Designing a minibinder against an SCP2 domain-containing protein

The target is an SCP2 domain-containing protein from Akanthomyces muscarius.

Target sequence: MSSQNTDQADSSQALKCVESRLANEEDRTALISRINAVIAFNIGSESWSVDLKQTGTISKPASESRDMTITVSDEDFMKIHNKKLNAQMAGMQGKLKFDPKDMGLLHKVAYLW

Starting binder sequence: SKKRKEIKELLEEHEESVGEFLEAVEENEGELSEKDKKNIPKTIEQYEKYYGREIKKVLESDN

All structures and changes in binding described here are computer predictions, not measurements.

Q: Glu16, in the binder's first helix, only grazes the target's His107. What happens when it is mutated to Thr?

A: The design ranks about the same as its parent, the starting binder, and the mutation is dropped. Thr16 also just brushes His107, so this position probably contributes little in the current arrangement.

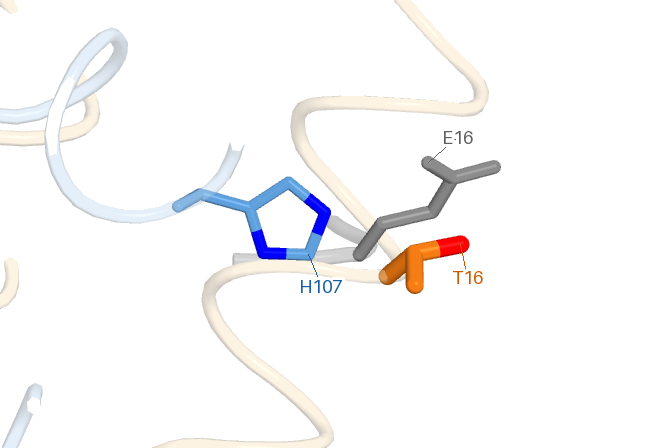
Glu16 to Thr beside the target's His107, with the old side chain in gray, the new one in orange and target residues in blue. Dashes in these pictures mark polar contacts in a single prediction; the text follows the consensus of the predictions, so the two can differ.

Q: Asn28, late in the first helix, makes faint contact with the target's Met89. How does Asn28 to Lys fare?

A: The ranking holds level and the parent stays. Lys28 finds no steady partner on the target, and the faint contact it gives up seems to matter little.

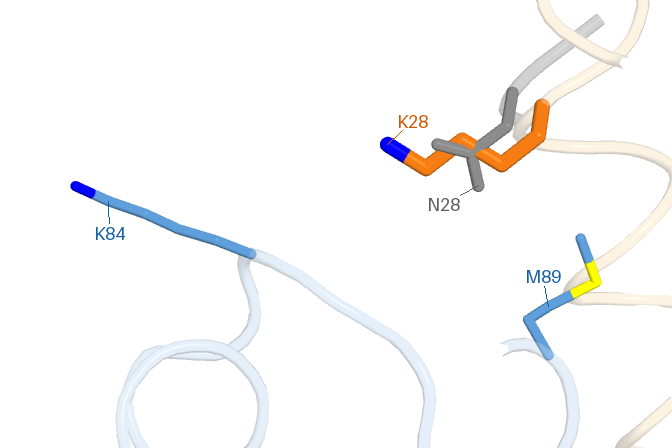
Asn28 to Lys, with the target's Lys84 and Met89.

Q: Asp36, in the second helix, lies against the target's Met92 and Gln93 and hydrogen-bonds to Gln93. What does Asp36 to His do?

A: This design ranks worse and is set aside. His36 still rests on Gln93 but loses both the hydrogen bond and the Met92 contact. The bulkier ring probably cannot sit where the short carboxylate does.

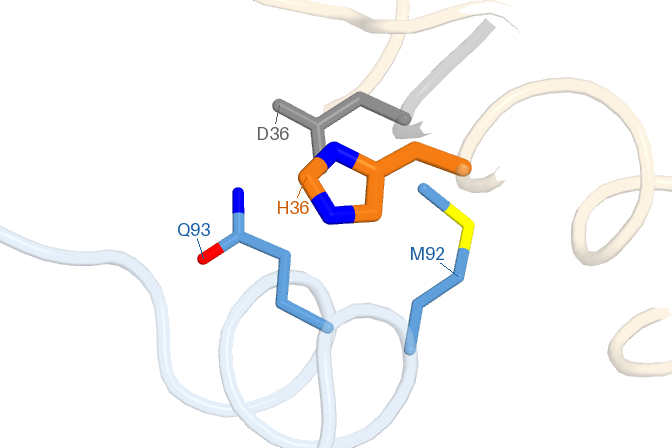
Asp36 to His, with the target's Met92 and Gln93.

Q: Glu13, in the first helix, has no lasting contact with the target. What comes of Glu13 to Asp?

A: It ranks better and becomes the parent. Asp13 forms a hydrogen bond with the target's His107. The charge is unchanged, so the likely advantage is a shorter, less flexible side chain that holds its carboxylate near the histidine.

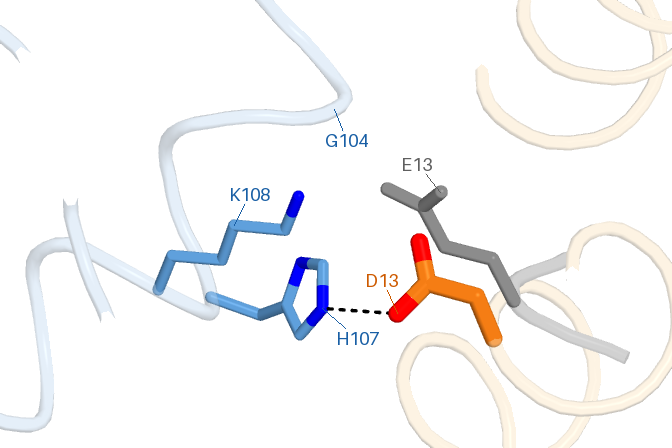
Glu13 to Asp, with the target's Gly104, His107 and Lys108.

Q: In this parent, Asp36 still touches the target's Met92 and hydrogen-bonds to Gln93. How does Asp36 to Gln compare?

A: The design ranks far worse, so Asp36 stays. Gln36 leans on Gln93 without the hydrogen bond and leaves Met92. The binder's Ser17 also loses its backbone hydrogen bond to the target's Gln88. Either the added length or the missing charge could be responsible.

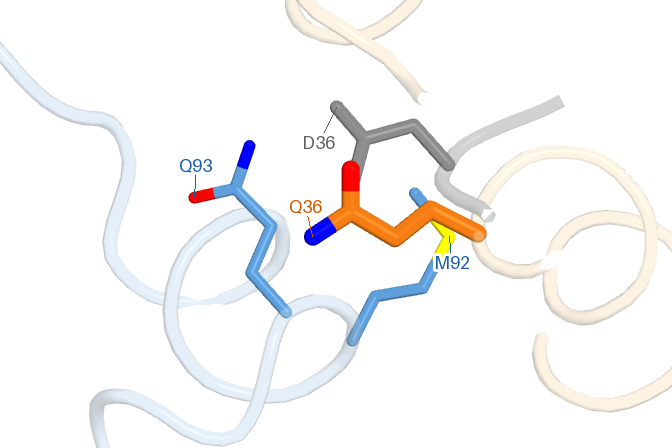
Asp36 to Gln, with the target's Met92 and Gln93.

Q: Asp36 to Glu keeps the negative charge next to the target's Met92 and Gln93 while adding a carbon. What is the result?

A: It ranks far worse and is discarded. Glu36 touches Gln93 but loses the hydrogen bond and the Met92 contact, and the backbone bond from the binder's Phe21 to the target's Gln88 disappears. Charge alone is evidently not enough. Since His, Gln and Glu are all larger than Asp, short reach is the likely requirement.

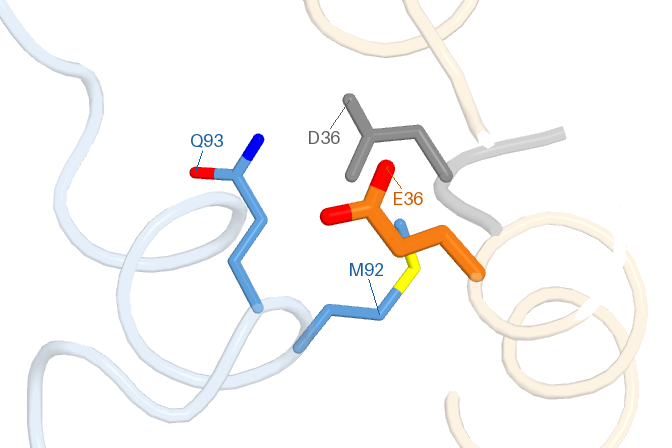
Asp36 to Glu, with the target's Met92 and Gln93.

Q: Ile40, in the second helix, packs against the target's Met92. How does Ile40 to Tyr rank?

A: Far worse than the parent, which is kept. Despite its size, Tyr40 hardly reaches Met92, and the binder's Phe21 loses its backbone bond to the target's Gln88. A compact, branched hydrocarbon probably fits against the methionine in a way that a long aromatic side chain cannot.

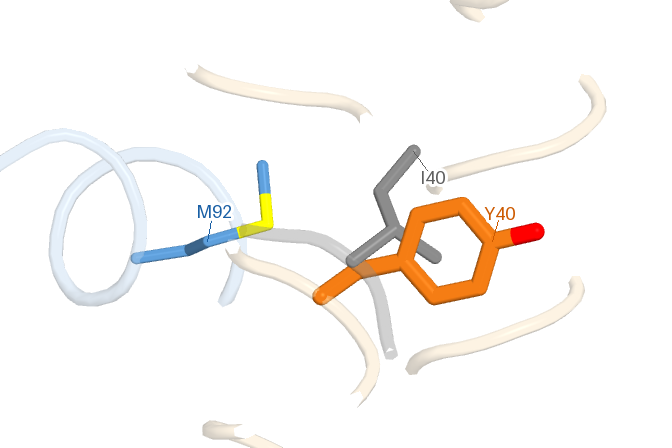
Ile40 to Tyr, with the target's Met92.

Q: Phe21, in the first helix, sits against the target's Gln88 and Met92, and its backbone hydrogen-bonds to Gln88. What follows from Phe21 to Tyr?

A: The design ranks far worse and is not kept. The model can no longer place the binder on the target with confidence, so there are no new contacts to interpret. Tyr differs only by a hydroxyl, which suggests a snug, greasy site with no room or partner for that group.

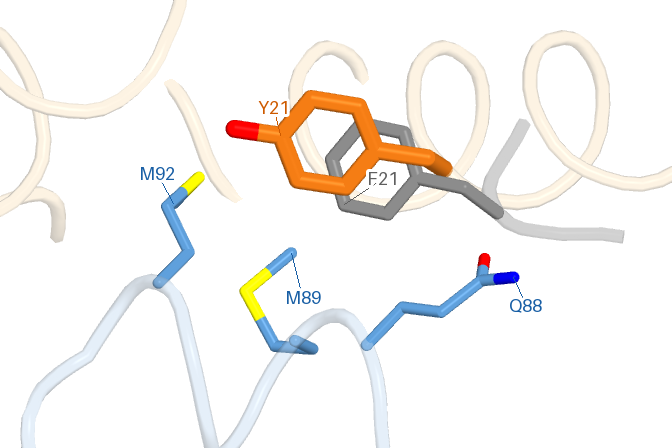
Phe21 to Tyr, with the target's Gln88, Met89 and Met92.

Q: Asp36 to His returns, now on the parent carrying Asp13, where Asp36 contacts the target's Met92 and bonds to Gln93. How does it do here?

A: This time it ranks far worse, and Asp36 remains. As before, His36 keeps only its packing on Gln93. The same local losses on both parents strengthen the inference that this spot suits a short hydrogen-bond acceptor.

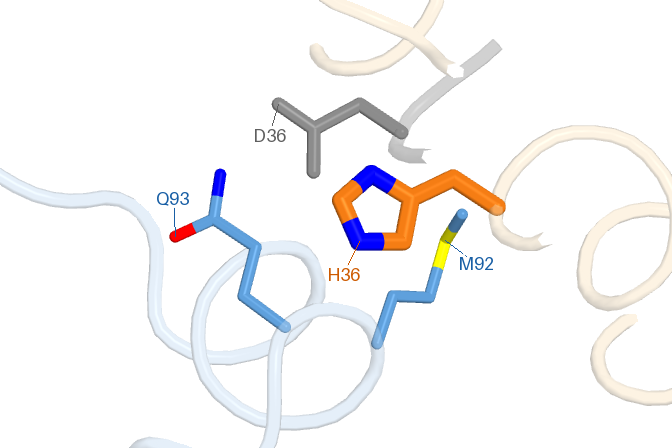
Asp36 to His on the Asp13 parent, with the target's Met92 and Gln93.

Q: Two first-helix mutations come together, Ser17 to Ala and Glu20 to Leu. Ser17 hydrogen-bonds to the target's His107 and, through its backbone, to Gln88, while Glu20 only skims those residues in this parent. What is the effect?

A: The pair ranks better, and both mutations pass into the new parent. Ala17 keeps the backbone bond to Gln88, and both Ala17 and Leu20 pack against His107. The binder's Thr43 also comes to rest on the target's Met92. Nonpolar contact with the histidine ring may serve better than the polar groups it replaces, though this design cannot divide the credit between the mutations.

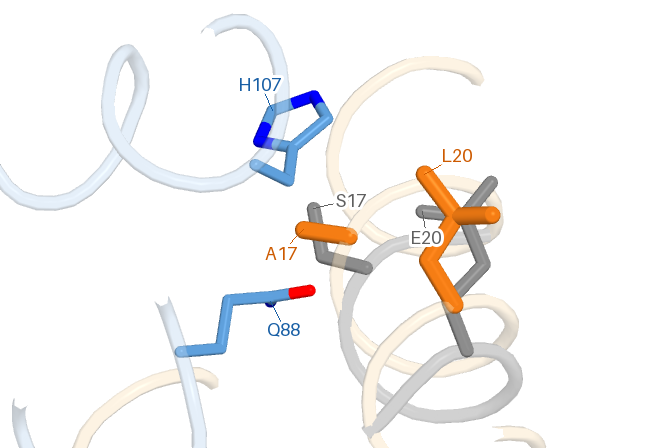
Ser17 to Ala and Glu20 to Leu, with the target's Gln88 and His107.

Q: Glu16 now hydrogen-bonds to the target's Tyr111, and Ile40 still lies on Met92. How does a design with Glu16 to Ala and Ile40 to Tyr fare?

A: It ranks far worse and both mutations are dropped. No reliable binding arrangement is predicted. Tyr40 alone did badly on the previous parent and may be enough to explain this. Ala16 cannot make the Tyr111 bond, but its own cost is unknown.

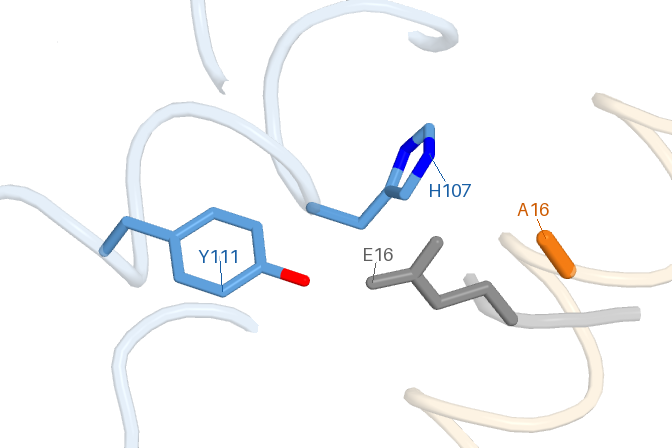
Glu16 to Ala, with the target's His107 and Tyr111.

Q: In the current parent, Asn28 rests against the target's Met89. What does Asn28 to Ser change?

A: The ranking hardly moves, and Asn28 is retained. The smaller Ser28 only brushes Met89. With Lys also making no clear difference earlier, position 28 looks like a tolerant edge of the interface.

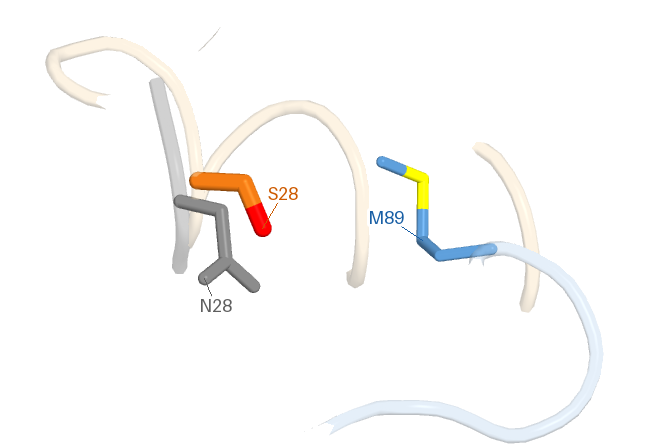
Asn28 to Ser, with the target's Met89.

Q: In the second helix, Thr43 contacts the target's Met92 and Gln46 contacts its Met103. What happens with Thr43 to Lys plus Gln46 to Leu?

A: The combination ranks far worse, leaving the parent in place. Lys43 spans Met92 and Met103, and Leu46 touches Pro100 and Met103. However, the binder's Ala17 and Phe21 lose their backbone bonds to the target's Gln88, and Phe21 comes off Met89. The new side chains may push the first helix out of position, but neither can be blamed alone.

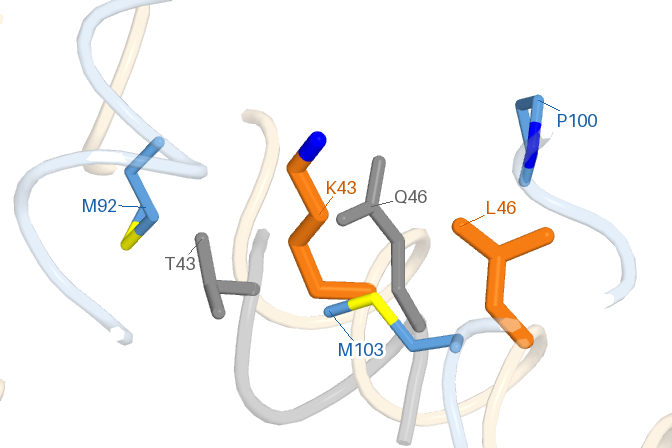
Thr43 to Lys and Gln46 to Leu, with the target's Met92, Pro100 and Met103.

Q: Starting again from Thr43 against the target's Met92, how does Thr43 to Phe rank?

A: It ranks worse, so Thr43 stays. Phe43 reaches widely, touching the target's Gly91, Met92, Met103 and Leu106. Yet the same backbone bonds to Gln88 vanish, along with the contact between the binder's Phe21 and the target's Met89. A large residue here probably wedges the partners into a poorer fit, which would also account for the design with Lys43.

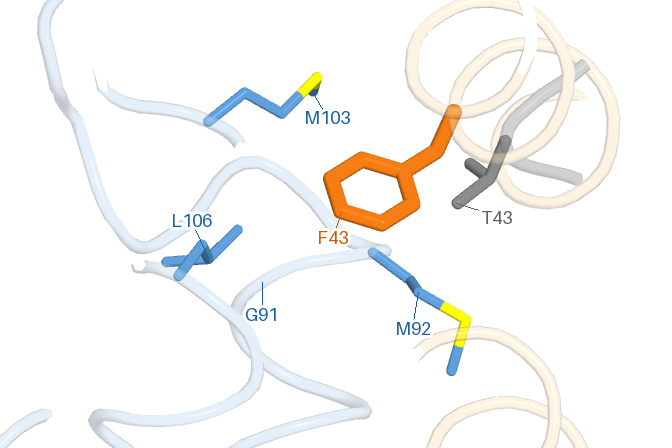
Thr43 to Phe, with the target's Gly91, Met92, Met103 and Leu106.

Q: Tyr47, in the second helix, hydrogen-bonds to the target's Gln88 and packs against Met103. What comes of Tyr47 to Asn?

A: The design ranks better and takes over as the parent. Asn47 keeps a hydrogen bond to Gln88 while giving up Met103. On the binder's first helix, Asp13 and Glu16 gain salt bridges to the target's Arg34, and Glu16 bonds to His107. In exchange, Asp13 loses its bond to His107, Leu20 leaves that ring, and Ala17 loses its backbone bond to Gln88. The smaller side chain plausibly lets the binder settle differently, bringing its acidic residues within reach of the arginine.

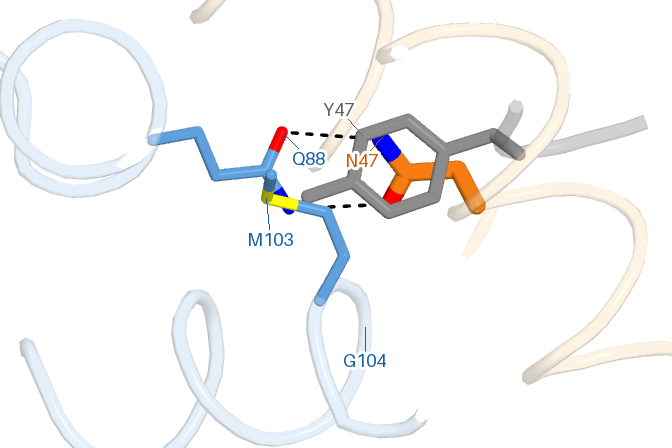
Tyr47 to Asn, with the target's Gln88, Met103 and Gly104.

Q: Ala17 now packs against the target's His107. How does Ala17 to Ser, which restores the starting residue, compare?

A: It ranks far worse, and Ala17 is kept. Ser17 still touches His107 and adds a hydrogen bond to the target's Gln88, but the binder's Asn47 loses its own bond to Gln88 and Glu16 loses its bond to His107. The hydroxyl may compete with Asn47 for the glutamine. This isolates a preference for Ala in this parent, without showing what Leu20 contributes.

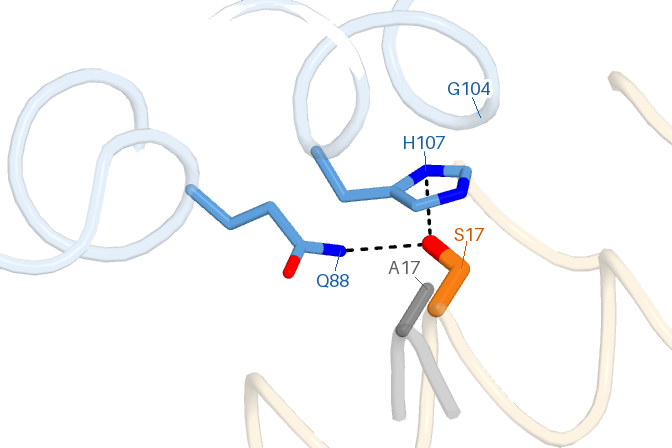
Ala17 to Ser, with the target's Gln88, Gly104 and His107.

The best design overall carries Glu13 to Asp, Ser17 to Ala, Glu20 to Leu and Tyr47 to Asn. It ranks far better than the starting binder, and its interface is predicted with confidence.

Final binder sequence: SKKRKEIKELLEDHEEAVGLFLEAVEENEGELSEKDKKNIPKTIEQNEKYYGREIKKVLESDN

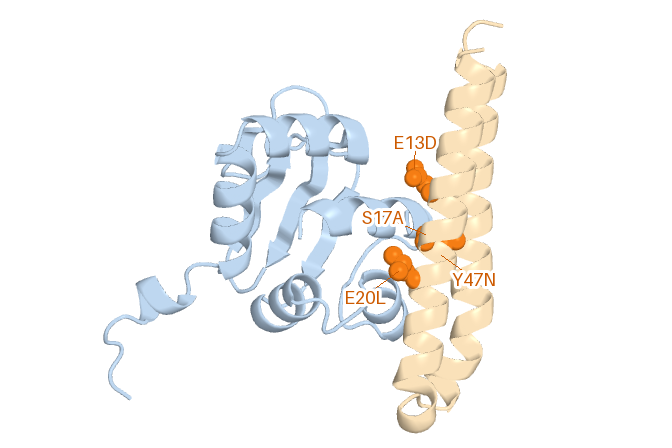
The final complex, with the target in pale blue, the binder in pale orange and the side chains that differ from the start as orange spheres.

The predictions favor a binder that covers the target's Met89 and Met92 with closely fitted nonpolar side chains. Phe21 lies against both, Ile40 meets Met92, and Val25 and Leu32 meet Met89. Short polar residues suit the neighboring glutamines, with the binder's Asp36 bonding to Gln93 and its Asn47 to Gln88.

On the first helix, the predictions favor a small, nonpolar Ala17 against the target's His107, along with acidic residues at 13 and 16. Both acids pair with the target's Arg34, and Glu16 also bonds to His107 and Tyr111. On the second helix, the binder's Thr43, Gln46, Tyr50, Tyr51 and Arg53 line the target stretch from Pro100 to Leu105, though the last three are never mutated. Position 28 tolerates the changes tried, and the value of Leu20 remains uncertain.

The changes to avoid, according to the predictions, are a hydroxyl at binder position 17 or on the ring of Phe21, a side chain longer than Asp at 36, Tyr at 40, and bulk at 43. At this site, a close fit appears to count for more than a larger side chain that touches more of the target.